Client: Which surface of the target does this antibody Fv cover?

Consultant: The target is UPF0248 protein AYL30_005480 from Candidatus Bathyarchaeota. The Fv covers a patch of helices, strands and loops where leucine, isoleucine and tryptophan lie among charged and polar residues. All structures and binding effects here are computed, so however plausible, they remain unmeasured predictions.

Client: The target sequence is: MPKKPRSREIIEQILWDKRFKAEDYILSYVHRGAVGERRNIPLNRILNVKHSWISFIDEEGVESRIPLHRVVEIRNVKTGRRVWAKASA

The starting design, numbered sequentially along each chain, is: VH: DVQLVESGGGLVQPGGSLRLSCTVSGISVSDLAITWVRQAPGKGLEYIGYINKRGTTNYADSVKGRFTISKDTSKNTVYLQMNSLRAEDTAVYYCARFGPDYLRLDLWGQGTLVTVSS VL: DIQMTQSPSTLSASVGDRVTITCQSSQNDFGPPRLSWYQQKPGKAPKLLIYWASRLQSGVPSRFSGSGSGTEFTLTISSLQPDDFATYYCAGLFENIRWTFGQGTKLEIK

Predicted structure:
Amino acid sequence: MPKKPRSREIIEQILWDKRFKAEDYILSYVHRGAVGERRNIPLNRILNVKHSWISFIDEEGVESRIPLHRVVEIRNVKTGRRVWAKASA
Amino acid sequence: DVQLVESGGGLVQPGGSLRLSCTVSGISVSDLAITWVRQAPGKGLEYIGYINKRGTTNYADSVKGRFTISKDTSKNTVYLQMNSLRAEDTAVYYCARFGPDYLRLDLWGQGTLVTVSS
Amino acid sequence: DIQMTQSPSTLSASVGDRVTITCQSSQNDFGPPRLSWYQQKPGKAPKLLIYWASRLQSGVPSRFSGSGSGTEFTLTISSLQPDDFATYYCAGLFENIRWTFGQGTKLEIK
Repeated sequence: MPKKPRSREIIEQILWDKRFKAEDYILSYVHRGAVGERRNIPLNRILNVKHSWISFIDEEGVESRIPLHRVVEIRNVKTGRRVWAKASA
Repeated sequence: DVQLVESGGGLVQPGGSLRLSCTVSGISVSDLAITWVRQAPGKGLEYIGYINKRGTTNYADSVKGRFTISKDTSKNTVYLQMNSLRAEDTAVYYCARFGPDYLRLDLWGQGTLVTVSS
Repeated sequence: DIQMTQSPSTLSASVGDRVTITCQSSQNDFGPPRLSWYQQKPGKAPKLLIYWASRLQSGVPSRFSGSGSGTEFTLTISSLQPDDFATYYCAGLFENIRWTFGQGTKLEIK
């Protein structure tokens, strides 16, 4: 059976496929240290994509790195459509 | 309109020190990430370092330990403190805005000339 | 260390010519295409032309275009104008928020 794409595969598609504009997509991830808090980054701020983590430039110009398992949602901000979401337990 | 203006360039002897200023208008310097880029006479552009909105800095290996980037929000100015200057530091020094989307250096000052010579 | 190599170093051309300048990164696992192109005239600051490899900066004439991915990128001027004789630099943004510039390509009138 085909499996749901991993978040990394969707991120890479949006970043490398010319049909996508990375600035139109937002990635939500779980941020340690705030109860229930998610943080959002536009995909055009992703600096590197590796097998298990991504790096990005935050709103204040600081390079940050998160494990890919913290990614919970990827959404088109123009349409509101979720293009990827983490499965709930 | 946002503008960046460099100042403080001049003639300095080897081993000397000089502080350059990048004065910002039209926006608070606390809302900018600023990159310093230099260009030796007849040569290409060289990255020097940057300072982000929080004041975190990074430097090129060629200047690390000798140059310090800082900012003063009360004067709306970013500084480049240059110590232990050498002849190869002779260049026009530009400050440039790392744009709000963090993809580009979209706004540059006019540059200020530093000459390191005996 | 990552290096950006431009070719040619000098290019002679006439008004109306189509010109292409290339920029090559020393690494093939380049991240998202944070490649920019800058124009610089003598005594002036650099001016941004292209960012994200192919996106035209606001106010830049449409005769300028960029393309490329991976380790090889190009700047094309479709019909050279007198105002376009200048030096062109590519620049990449890499890990640790470091900009690396190509050595430049001087575009001269033939």

What happens with heavy p.Tyr102His and light p.Ile97Gly?

Consultant: Predicted binding is weaker, so the starting design remains the current lead. Heavy Tyr102 originally rests against target Arg45, Ile57 and Gly61 and hydrogen-bonds to the backbone of Glu59 and Gly61. Light Ile97 touches target Ile57 and Glu63. Shrinking both may loosen this packing, but the candidate cannot be placed reliably.

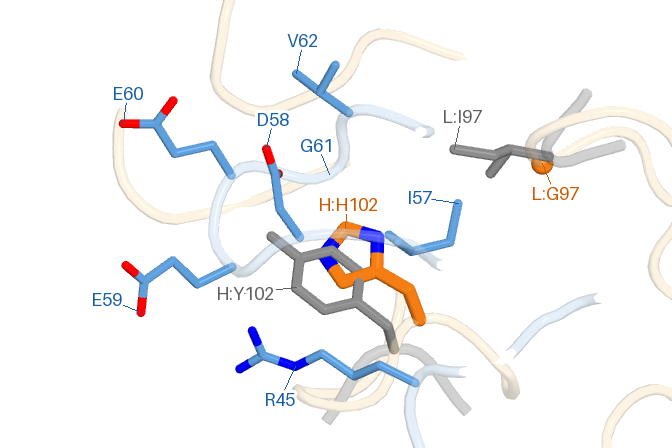
Heavy p.Tyr102His and light p.Ile97Gly, old side chains gray and new ones orange, with target Arg45 and Ile57 to Val62 in blue. In every panel, a dashed line is a polar contact in that particular model; only those that persist from model to model count as bonds in the text.

Client: And heavy p.Arg54Tyr with light p.Leu93Ser and p.Ile97Thr?

Consultant: That scores far below the current lead. Its binding geometry is uncertain, but tyrosine cannot keep heavy Arg54's salt bridge to target Glu60. The smaller, polar light-chain replacements probably also suit target Leu47 and Ile57 less well.

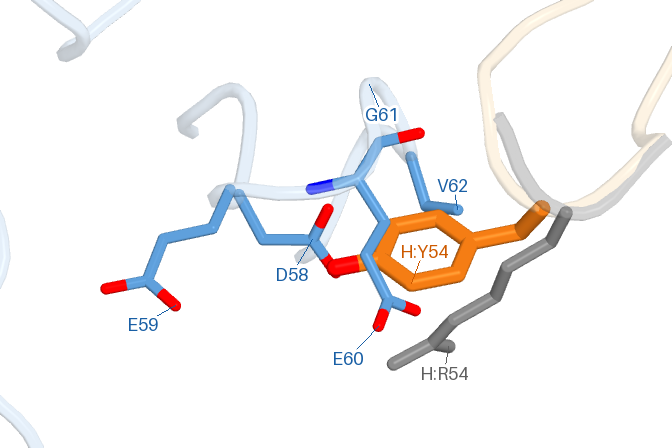
Heavy p.Arg54Tyr, laid onto the earlier pose, beside target Asp58 to Val62.

Client: What about heavy p.Pro100Gln alone?

Consultant: Predicted binding is essentially unchanged, and proline stays. It only grazes target Arg45 from CDR-H3, and glutamine finds no lasting partner. A salt bridge appears between light Asp29 and target Lys50, without net benefit.

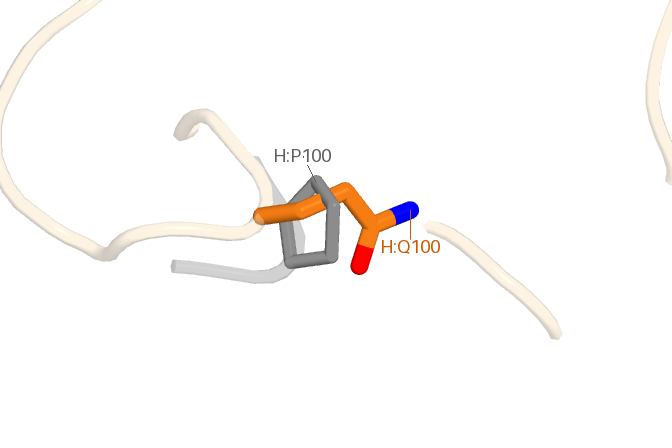
Heavy p.Pro100Gln, with no target residue near enough to draw.

Client: Heavy p.Asp101Asn with light p.Ser54Tyr?

Consultant: The pair is predicted to stabilize the complex and becomes the current lead. In CDR-L2, tyrosine reaches target Lys18, where serine had no steady contact; aromatic rings can lie along lysine's hydrocarbon stem. Heavy 101 just brushes target Asn44 and Arg45 either way. The new packing may explain the gain, though neither mutation is isolated.

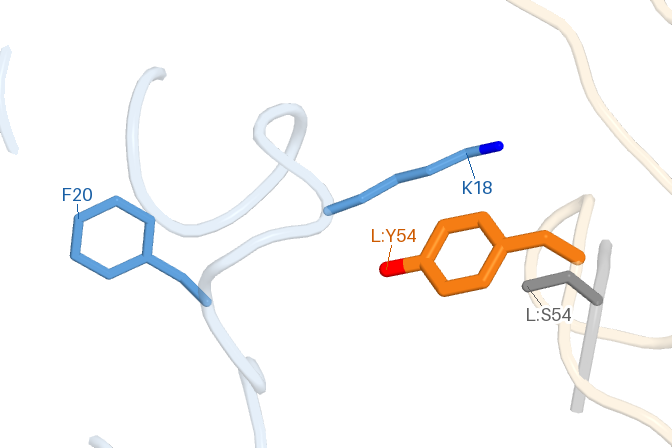
Light p.Ser54Tyr with target Lys18 and Phe20.

Client: How do heavy p.Thr56Ile and light p.Pro32Asp fare?

Consultant: Predicted binding is much weaker, and both are dropped. Heavy Thr56 lies against target Val62, and light Pro32 against target Leu15, Ile46 and Leu47. A charge among those hydrophobic residues could be costly, but there is no dependable structure to confirm it.

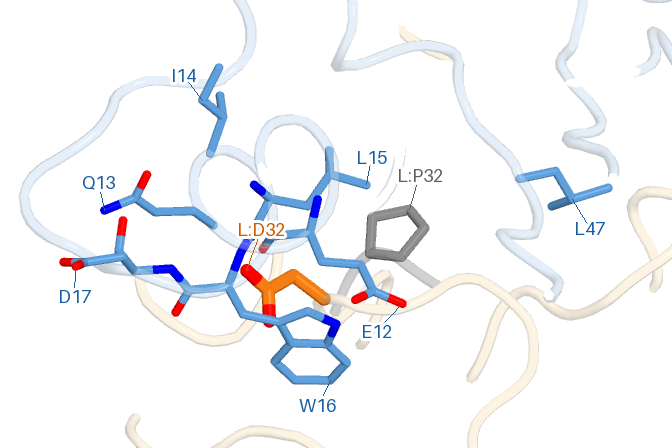
Light p.Pro32Asp, laid onto the earlier pose, near target Leu15, Trp16 and Leu47.

Client: And heavy p.Tyr50Ile and p.Asn52Gly with light p.Ile97Val?

Consultant: They score about level with the current lead, which stands. The two CDR-H2 positions lose hydrogen bonds to the target backbone at Gly61 and Glu60, while light Val97 keeps target Val62 and Glu63 but loses Ile57. New hydrogen bonds from heavy Arg54 and Thr56 to target Glu60 may compensate.

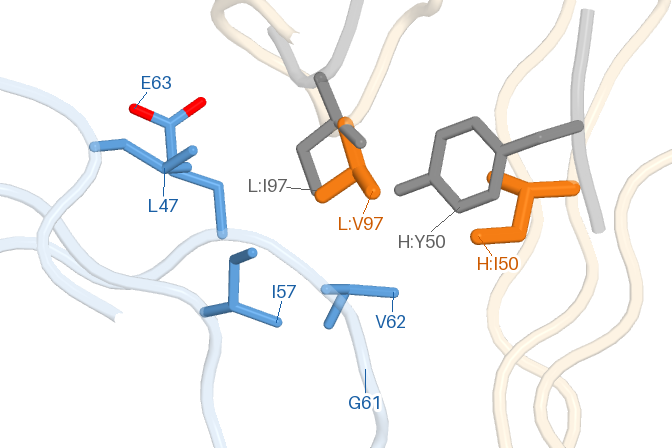
Light p.Ile97Val and heavy p.Tyr50Ile with target Leu47, Ile57 and Gly61 to Glu63.

Client: What does light p.Pro33Leu do?

Consultant: It makes little difference to predicted binding and is not kept. Leucine in CDR-L1 adds target Leu15 to proline's Trp16 contact, but neighbouring light Pro32 lets go of target Ile46 and Leu47, perhaps cancelling the gain.

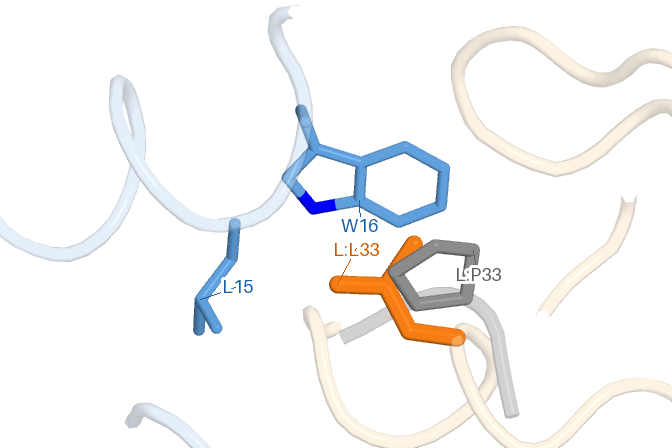
Light p.Pro33Leu with target Leu15 and Trp16.

Client: And light p.Pro33Trp with heavy p.Pro100Gln?

Consultant: Predicted binding is stronger, making this the current lead. Where proline touched only target Trp16, the broad indole spans Leu15, Trp16 and Leu47 and hydrogen-bonds to Leu47's backbone. Heavy Gln100 merely skims target Arg45 and is neutral alone in the starting design, so tryptophan is the likelier contributor.

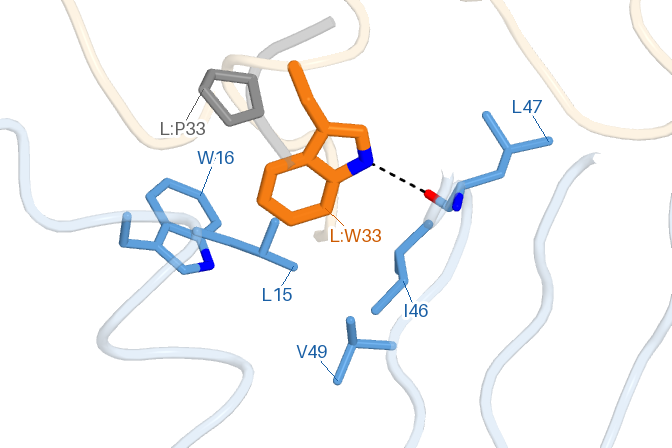
Light p.Pro33Trp with target Leu15, Trp16, Ile46, Leu47 and Val49.

Client: What about light p.Asp29Glu, p.Gly31Met and p.Trp33Val?

Consultant: They are predicted to destabilize the complex and are discarded. Light Met31 gains packing against target Leu15, Trp16 and Val49. However, light Glu29 loses aspartate's salt bridge to target Lys50, and valine lacks tryptophan's reach and hydrogen bond. The losses seem to outweigh the gain.

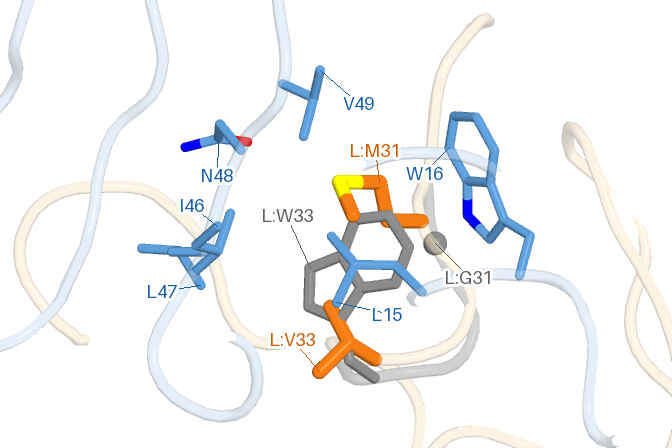
Light p.Trp33Val and p.Gly31Met with target Leu15, Trp16 and Ile46 to Val49.

Client: Heavy p.Tyr102Gly with light p.Trp33Pro and p.Tyr54Ser?

Consultant: This candidate scores below the current lead and is set aside. Heavy Gly102 exchanges tyrosine's contacts around target Ile57 for a backbone hydrogen bond with Asn44. Light Pro33 retains only packing with target Leu47, and light Ser54 hardly reaches target Lys18. Lost aromatic packing is a plausible cause, though each position's share is unknown.

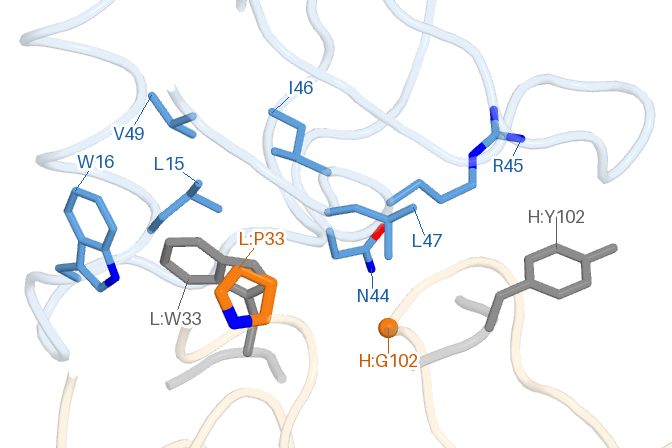
Light p.Trp33Pro and heavy p.Tyr102Gly with target Leu15, Trp16 and Asn44 to Leu47.

Client: How about light p.Phe94Gly?

Consultant: It scores above the current lead and replaces it. Both residues at this CDR-L3 position scarcely meet target Leu47, and light Glu95 loses its packing against target Asn48. The contacts do not explain the gain.

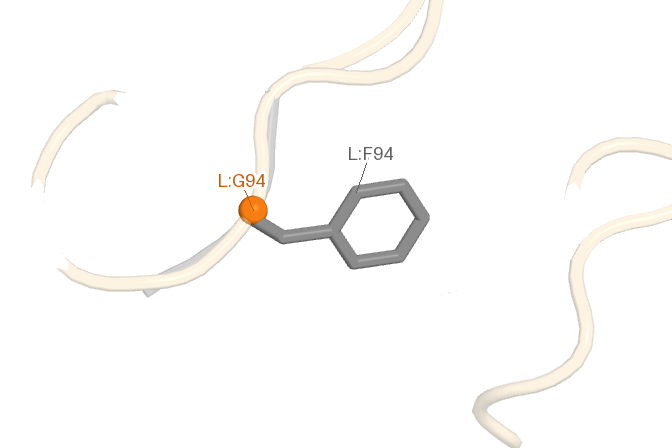
Light p.Phe94Gly, with no target residue close enough to show.

Client: And light p.Arg34Tyr?

Consultant: It is predicted to destabilize the complex greatly, so arginine stays. Light Arg34 hydrogen-bonds to target Asn48 and the backbone of Leu47, whereas tyrosine only grazes Leu47. A rigid ring apparently cannot replace arginine's flexible reach and hydrogen-bond donors.

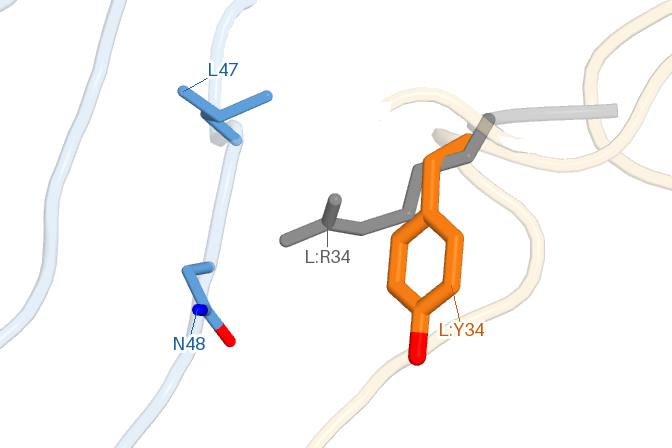
Light p.Arg34Tyr with target Leu47 and Asn48.

Client: What of heavy p.Tyr102Leu with light p.Gly31Ala and p.Asn96Tyr?

Consultant: Predicted binding is weaker, and none is retained. Heavy Leu102 settles against target Asn44, giving up tyrosine's packing and hydrogen bonds around target Ile57, Glu59 and Gly61. Light 31 still brushes target Trp16, and the backbone of light 96 still bonds to target Glu63. That points toward the leucine without isolating it.

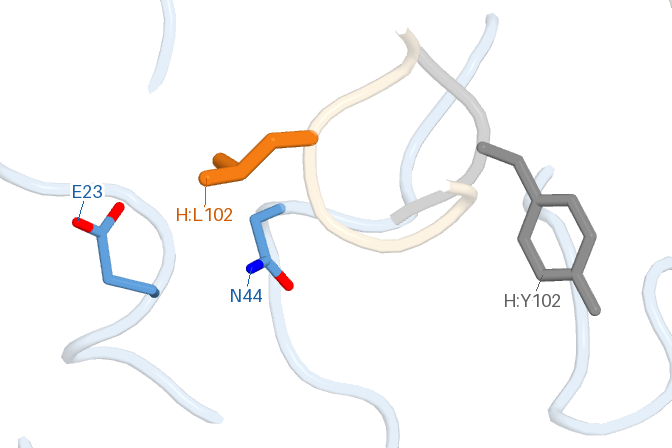
Heavy p.Tyr102Leu near target Glu23 and Asn44, with the old binder laid onto the new pose.

Client: Light p.Tyr54Phe and p.Glu95Lys?

Consultant: Together they score far below the current lead, which is kept. Phenylalanine preserves the packing against target Lys18, and light 95 stays in marginal contact with target Glu63. The charge reversal or missing hydroxyl might matter, but the contacts leave so large a drop unexplained.

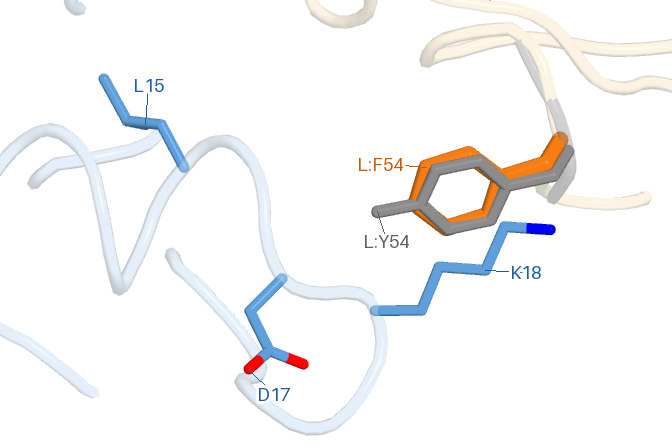
Light p.Tyr54Phe with target Leu15, Asp17 and Lys18.

Client: And heavy p.Asn101Asp and p.Tyr102Asn with light p.Pro32Ile?

Consultant: These are predicted to stabilize the complex, and all are carried forward. Heavy Asp101 trades contacts with target Asn44 for a salt bridge to Arg45. Heavy Asn102 leaves tyrosine's site around target Ile57 to pack against Asn44, hydrogen-bonding through both backbone and side chain. Light Ile32 touches target Trp16, as proline did. The CDR-H3 neighbours may cooperate, but no single mutation can take the credit.

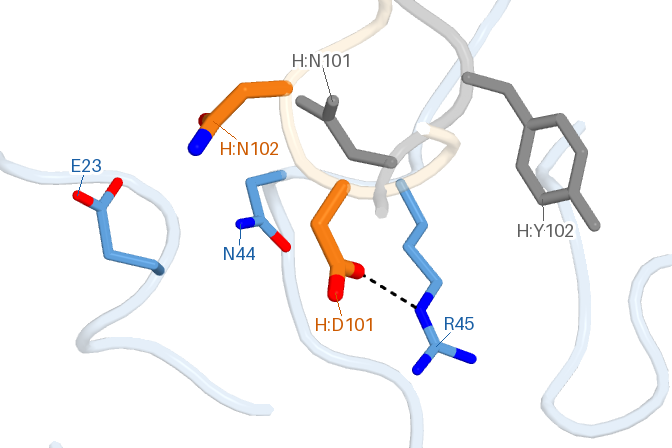
Heavy p.Tyr102Asn and p.Asn101Asp near target Glu23, Asn44 and Arg45, with the old binder laid onto the new pose.

Client: Which design is best overall?

Consultant: That candidate, which scores far above the start and has a confidently predicted interface. It carries heavy p.Pro100Gln and p.Tyr102Asn, plus light p.Pro32Ile, p.Pro33Trp, p.Ser54Tyr and p.Phe94Gly. Heavy 101 is back to its original aspartate.

Its sequence is: VH: DVQLVESGGGLVQPGGSLRLSCTVSGISVSDLAITWVRQAPGKGLEYIGYINKRGTTNYADSVKGRFTISKDTSKNTVYLQMNSLRAEDTAVYYCARFGQDNLRLDLWGQGTLVTVSS VL: DIQMTQSPSTLSASVGDRVTITCQSSQNDFGIWRLSWYQQKPGKAPKLLIYWAYRLQSGVPSRFSGSGSGTEFTLTISSLQPDDFATYYCAGLGENIRWTFGQGTKLEIK

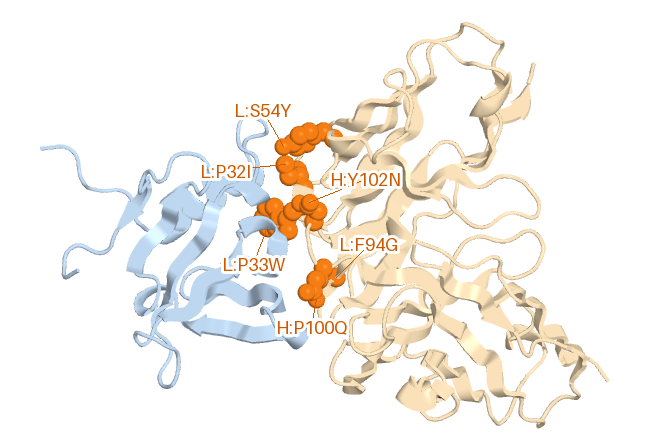
The whole final complex, target pale blue and binder pale orange, with side chains that differ from the start as orange spheres.

Client: So what does this target want from a binder?

Consultant: On the light chain, the predictions favor aromatic packing backed by hydrogen bonds: Trp33 over target Leu15 and Trp16, a nonpolar residue at 32, Tyr54 against target Lys18, and Arg34 bonding to target Asn48. Glycine is preferred to phenylalanine at light 94. Light Trp52 covers target Leu15, Ala22 and Asn44, and light Arg55 pairs with target Glu23, though neither is varied.

On the heavy chain, they favor complementary charges, with Arg54 at target Glu60 and Asp101 at target Arg45, while Asn102 bonds to target Asn44. Heavy Phe98 and Leu103, with light Ile97, provide hydrophobic cover for target Ile57 and Leu47.

The clearest thing to avoid is tyrosine in place of light Arg34. Judging only from combined mutations, the predictions also disfavor aspartate at light 32, shrinking light Trp33, small polar residues at light 93 and 97, and light Phe54 together with Lys95.